Student: One glutamine in a target loop sits among several binder side chains. The target is cytochrome C from Sphingomonadales, possibly just one domain: MKKMLILAALVGLTASPAQAEHWDVIGTKLKDTCPIGKYMAIVKDFNQWGRSYGYTATILTPIQDQDQTMFWWIGKTENAAKFGAAWDAWRDGLSDPNSTPAKLQARFADCATNHSRSGYDAW

The starting minibinder is: MNEYKISKQQLVDRVNFLILMHKGEGKTDISAEAVREYVSILLEDNGHEQYREEIEELLAQLEE

The predicted pose of the binder on its target:
């Protein structure tokens, strides 16, 4: 008896109107005291936290760019609502200095400065 | 120094990072050929051609 065939039909019922993947794009410059490996370790720990909220960051390190000093943080969620939930969880956590968000924020601030933030629909 | 380009030390850090990615420190396999190509572009784009021989010594690690 294969209950998975019935659940496959239910998976079809979860199809909703098309929603664009949301891209949370942050321009970041690393401080002179923060080598790339240190920054990427913080990103790895952030992604461990973000997984629970469907938010995953990929870092673009420039190979060819008119501004070689800028790293690009590409945070992706399934849609804008998922981004909003992740952002709310992050900001709520920042009020508690012992929270994972607050500790990560302190580590990021020690290592880099953010220069821009933009949200996009990706088609 | 051009405010949009990285220093020699930052270039070295970027090259070492690419070597680590080739050695499997990342989730994506990057070939030694791709690393050499990306480093050549980095040298040109940052105006650091004078360091090419020194950087090639770092790239010797790709043969390990």
């Amino acid at each position: 008896m294969k209950k998975m065939l019935i659940l496959a039909a239910l998976v079809g019922l979860t199809a909703s109107p098309a929603q664009a993947e949301h891209w949370d794009v942050i321009g970041t410059k690393l401080k002179d005291t923060c080598p790339i490996g240190k920054y990427m370790a913080i990103v790895k720990d952030f992604n461990q936290w973000g997984r629970s909220y469907g938010y995953t960051a990929t870092i673009l390190t420039p190979i060819q760019d008119q501004d070689q000093t800028m790293f690009w943080w590409i945070g992706k969620t399934e849609n804008a609502a998922k981004f909003g939930a992740a952002w709310d969880a992050w900001r709520d956590g920042l009020s508690d200095p012992n929270s994972t968000p607050a500790k990560l924020q302190a580590r990021f601030a020690d290592c880099a400065t953010n220069h821009s933030r933009s949200g996009y629909d990706a088609w | 120094m051009n405010e949009y380009k990285i220093s020699k030390q930052q270039l070295v850090d970027r090259v070492n990072f690419l070597i680590l990615m080739h050695k499997g420190e990342g989730k994506t396999d990057i070939s030694a050929e791709a690393v050499r190509e990306y480093v050549s572009i980095l040298l040109e784009d940052n105006g650091h051609e004078q360091y090419r021989e020194e950087i090639e010594e770092l790239l010797a690690q790709l043969e390990e």

What surrounds that glutamine?

Tutor: Target Gln68 meets the binder's opening loop and first two helices. Nearby, the target offers Ile63 in the same loop, Phe71 on a strand, and Ile36 and Met40 on a helix. None of these binders has been made or assayed, so every structure and outcome is a prediction. Each trial is compared with the template, the best design so far.

Student: In the binder's first helix, Arg14 touches target Ile36, Pro62 and Phe71, and hydrogen-bonds to the Pro62 backbone and to Gln68's backbone and side chain. What about Arg14 to Gln?

Tutor: The variant is a far poorer predicted binder, with no reliable placement on the target. Glutamine probably lacks the reach and the multiple donors needed to bridge those partners.

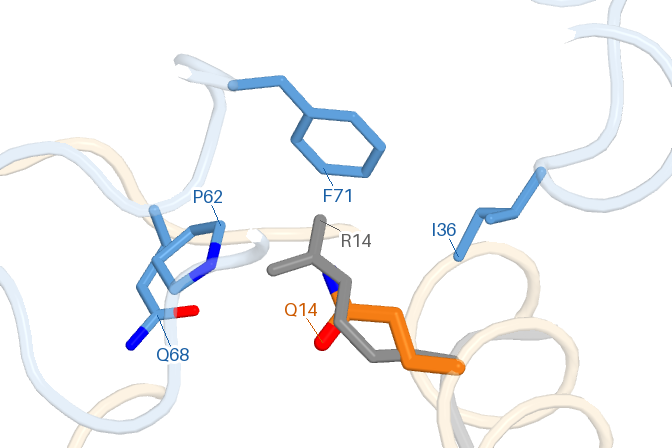
Arg14 to Gln, overlaid on the template's pose near target Ile36, Pro62, Gln68 and Phe71, with old side chains gray, new ones orange and target residues blue. Each close-up shows one of several predicted models, with close polar atoms joined by dashes; only those that persist from model to model count as bonds in the text.

Student: Take Tyr4 to Asn, Lys27 to Glu, His48 to Leu and Ala60 to Lys. Only Tyr4, in the opening loop, has steady contacts, touching target Asp67 and pairing backbones with Gln68.

Tutor: The calculation favors the set, which becomes the template. Asn4 keeps both contacts and the others still have none, so the contacts don't explain the gain or single out a swap.

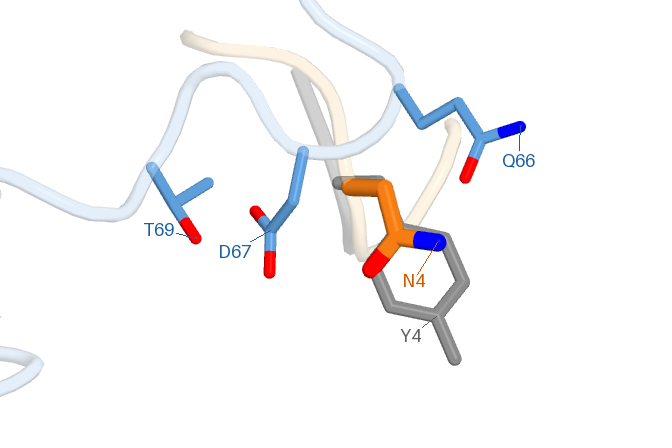
Tyr4 to Asn beside target Gln66, Asp67 and Thr69.

Student: What about Lys5 to Gln, Arg14 to Val, Ile41 to Phe and Leu42 to Phe? Lys5 bonds to target Asp65's backbone, and Arg14 makes its bridge. In the second helix, Ile41 and Leu42 touch target Ile63, and Ile41 also meets Gln64.

Tutor: Binding is predicted to be much weaker, and the pose is uncertain. Valine cannot supply arginine's hydrogen bonds, and two rings may crowd Ile63, but the effects can't be separated.

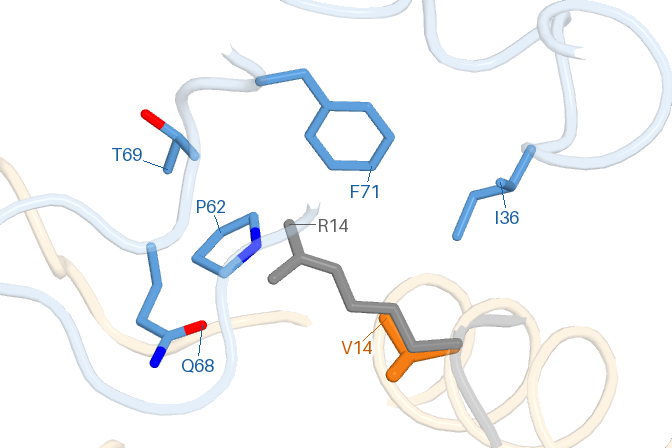
Arg14 to Val, overlaid on the template's pose near target Ile36, Pro62, Gln68 and Phe71.

Student: And Asp13 to Thr with Phe17 to Tyr, in the first helix? Asp13 touches target Pro35 and Ile36, bonding to the latter's backbone; Phe17 rests on target Ile36 and Met40.

Tutor: The pair is strongly disfavored by the calculation, leaving no dependable pose. Threonine may miss the backbone bond, or tyrosine's hydroxyl may suit the greasy patch poorly.

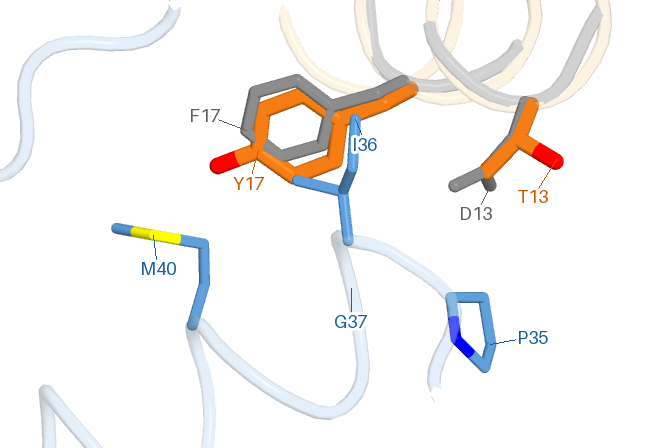
Asp13 to Thr and Phe17 to Tyr, overlaid on the template's pose near target Pro35, Ile36 and Met40.

Student: Asn4 touches target Asp67 and pairs backbones with Gln68. What does Asn4 to Arg do?

Tutor: It is predicted to be harmless but no real help, so Asn4 stays. Arginine keeps both contacts, probably because backbone pairing depends little on the side chain.

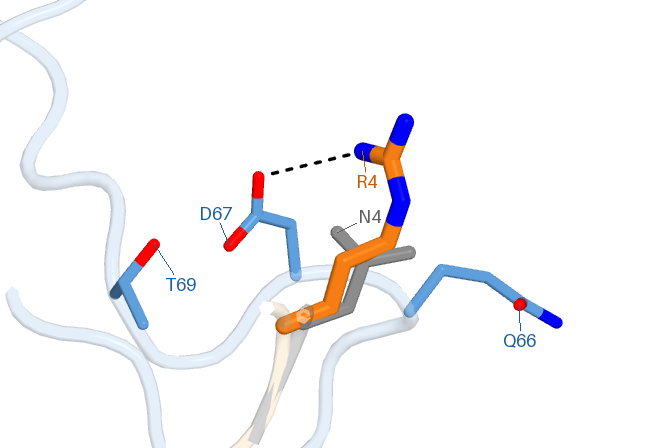
Asn4 to Arg beside target Gln66, Asp67 and Thr69.

Student: Consider Lys5 to Asn, Phe17 to His, Leu42 to Asn and Asp45 to Asn. The first three contact target Asp65, the Ile36 and Met40 patch, and Ile63, respectively. Asp45, in the second helix, touches target Gln64 and bonds to Gln68 and Asp65's backbone.

Tutor: By the model, this design is far less likely to bind, and it finds no convincing pose. Making two hydrophobic contacts polar could be responsible, as could the changes around Asp65.

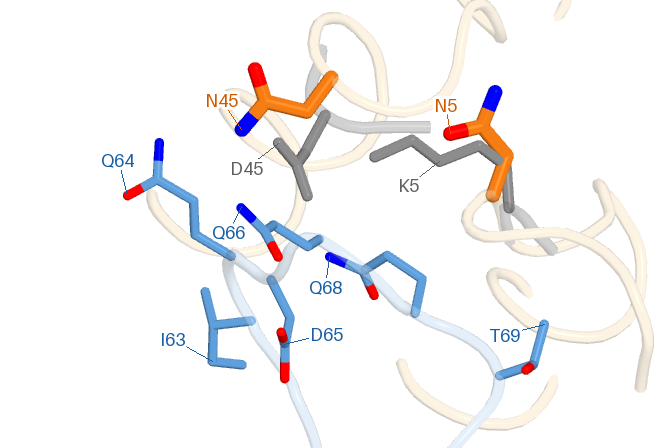
Lys5 to Asn and Asp45 to Asn, overlaid on the template's pose near target Gln64, Asp65 and Gln68.

Student: Binder Asn46, in the second helix, lies against target Gln68. How does Asn46 to Phe fare?

Tutor: It is predicted to be very harmful, with no trustworthy pose. A bulky nonpolar ring probably fits badly beside a glutamine engaged in several hydrogen bonds.

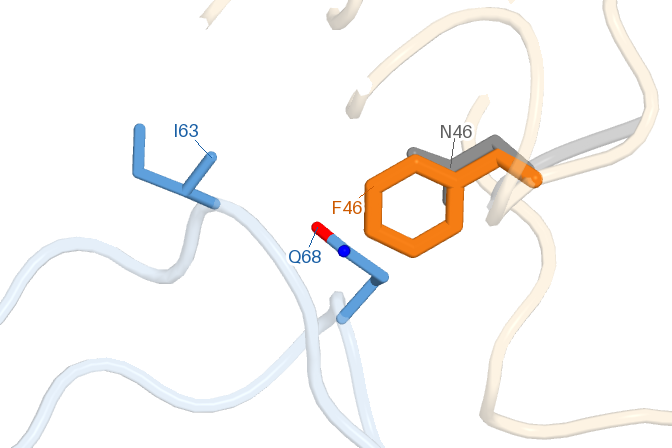
Asn46 to Phe, overlaid on the template's pose near target Ile63 and Gln68.

Student: What about Asp45 to Glu, where the aspartate bonds to target Gln68 and Asp65's backbone?

Tutor: That gives a poorer predicted binder. Glu45 touches target Gln64 and Gln68 but makes neither bond. Binder Lys5 also loses its bond to Asp65, and Arg14 its bond to Gln68's side chain. The charge is unchanged, so the extra carbon likely displaces the carboxylate.

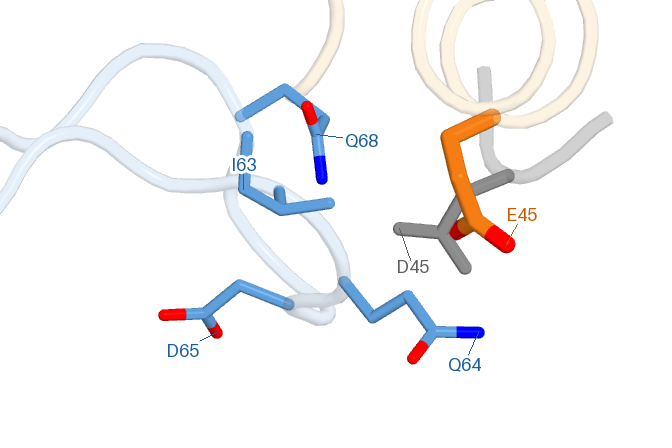
Asp45 to Glu among target Ile63, Gln64, Asp65 and Gln68.

Student: Phe17 covers target Ile36 and Met40. What happens with Phe17 to Ile?

Tutor: The calculation strongly disfavors it and cannot place the binder with confidence. Being hydrophobic seems insufficient here; a short, branched chain may not cover what the flat ring does.

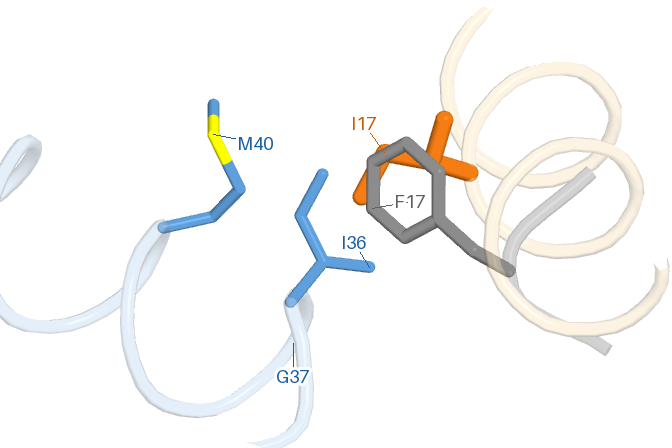
Phe17 to Ile, overlaid on the template's pose near target Ile36, Gly37 and Met40.

Student: Take Asn4 to Tyr, Ile6 to Met, Arg14 to Gln and Phe17 to Leu. Asn4 and Ile6 line the target loop, Ile6 touching Gln68 and Thr69, while Arg14 and Phe17 share target Ile36.

Tutor: Predicted binding is far weaker, without a settled pose. Arg14 to Gln was very harmful alone in the model, so this says little about the other swaps.

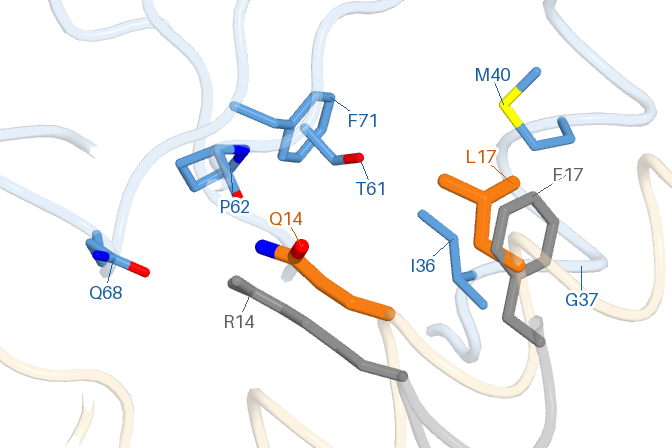
Arg14 to Gln and Phe17 to Leu near target Ile36, Met40, Pro62, Gln68 and Phe71.

Student: Tyr38, in the binder's second helix, touches target Ile63. And Tyr38 to Lys?

Tutor: This is a better predicted binder and the new template. Lys38 still touches Ile63. Its carbon chain may provide the packing while its charged tip stays in water, though the contacts alone don't explain the gain.

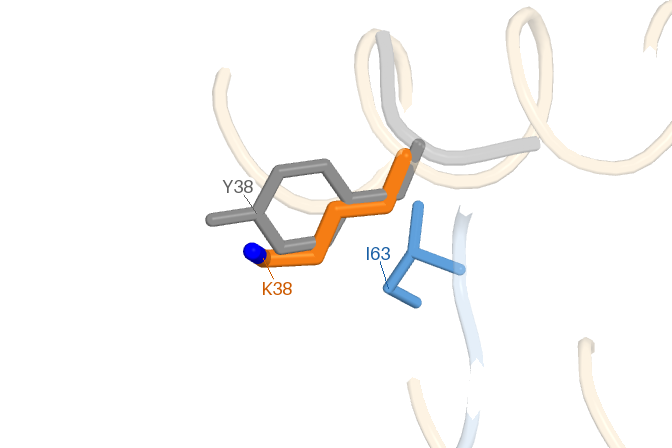
Tyr38 to Lys beside target Ile63.

Student: What about Arg14 to Asn with Asp45 to Arg? Both original residues hydrogen-bond to target Gln68.

Tutor: The model makes binding much less likely. Asn14 only grazes target Ile36 and Phe71. Arg45 keeps the Gln64 contact and Asp65 backbone bond, but neither new residue bonds to Gln68. Binder Lys5 loses its contacts, and Asp13 its bond to target Ile36. The arginine at 45 apparently cannot replace the one at 14.

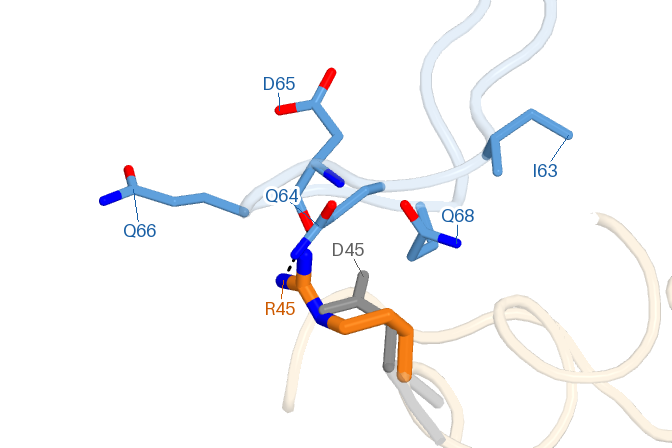
Asp45 to Arg near target Gln64, Asp65 and Gln68.

Student: Consider Asn4 to Trp, Lys5 to His, Asp13 to Gly and Lys38 to Ile. Asn4 and Lys5 touch the target loop around Gln68, Asp13 meets target Pro35 and Ile36, and Lys38 meets Ile63.

Tutor: Together they are predicted to be very harmful, and no clear pose emerges. Glycine removes Asp13's side chain and may loosen the helix, but any of the four could contribute.

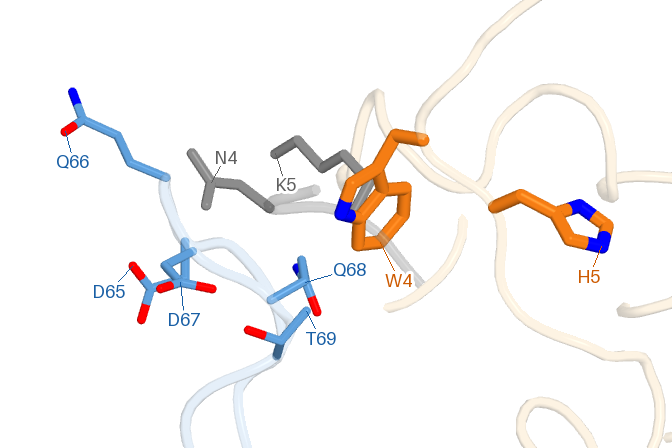
Asn4 to Trp and Lys5 to His, overlaid on the template's pose near target Asp65, Asp67 and Gln68.

Student: And Glu3 to Asp with Leu42 to Glu? Glu3, in the opening loop, just brushes target Thr69, while Leu42 rests on Ile63.

Tutor: The result is a much poorer predicted binder with an unresolved pose. A charge against hydrophobic Ile63 is the likelier cause, although neither swap is isolated.

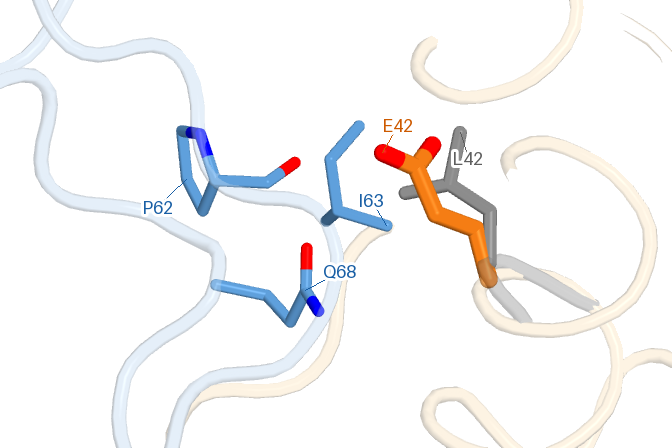
Leu42 to Glu, overlaid on the template's pose near target Pro62, Ile63 and Gln68.

Student: What about Asn4 to Ala with Phe17 to Met? Asn4 touches target Asp67 and Gln68, and Phe17 touches Ile36 and Met40.

Tutor: They are heavily disfavored by the calculation, which offers no firm pose. Position 4 has accepted quite different side chains, so I suspect the loss of the ring at 17.

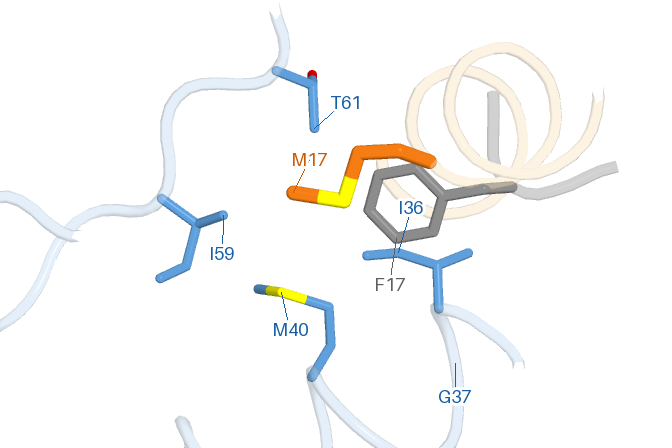
Phe17 to Met near target Ile36, Gly37 and Met40.

Student: Take Gln9 to Pro and Leu20 to Met, both in the first helix and without steady target contacts.

Tutor: This design is predicted to bind more tightly and becomes the template. Neither new residue touches the target steadily. Binder Asn46 regains a hydrogen bond to target Gln68, present in the starting design, while Lys5 loses its contacts. Proline near the helix's start might adjust the neighboring loop, but neither swap can be credited alone.

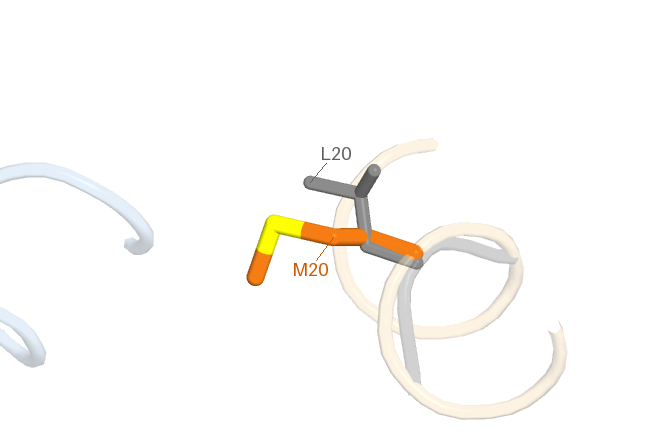
Leu20 to Met, with no target residue close enough to be drawn.

Student: Which design is best overall?

Tutor: That one, a far better predicted binder than the start, with a confidently modelled interface. It carries Tyr4 to Asn, Gln9 to Pro, Leu20 to Met, Lys27 to Glu, Tyr38 to Lys, His48 to Leu and Ala60 to Lys: MNENKISKPQLVDRVNFLIMMHKGEGETDISAEAVREKVSILLEDNGLEQYREEIEELLKQLEE

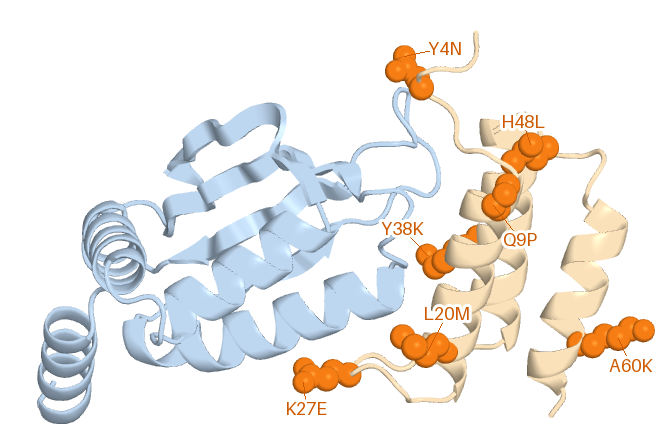
The final complex, with the target pale blue, the binder pale orange and side chains that differ from the start as orange spheres.

Student: So what does this target want from a binder?

Tutor: The predictions favor a precise polar network around target Gln68: a long, multiply bonding Arg14, a short Asp45, a small polar Asn46, and backbone pairing at position 4, where Asn and Arg serve about equally. They favor Phe17's ring over target Ile36 and Met40, and Lys over Tyr at 38, beside target Ile63.

The best design also keeps binder Asp13 at the target helix, Ile6 against the target loop, and hydrophobic Ile41 and Leu42 on Ile63, though these were never changed singly. By the model, avoid shortening Arg14, lengthening Asp45, putting a bulky ring at 46 or replacing Phe17, and be wary of polar residues at 42.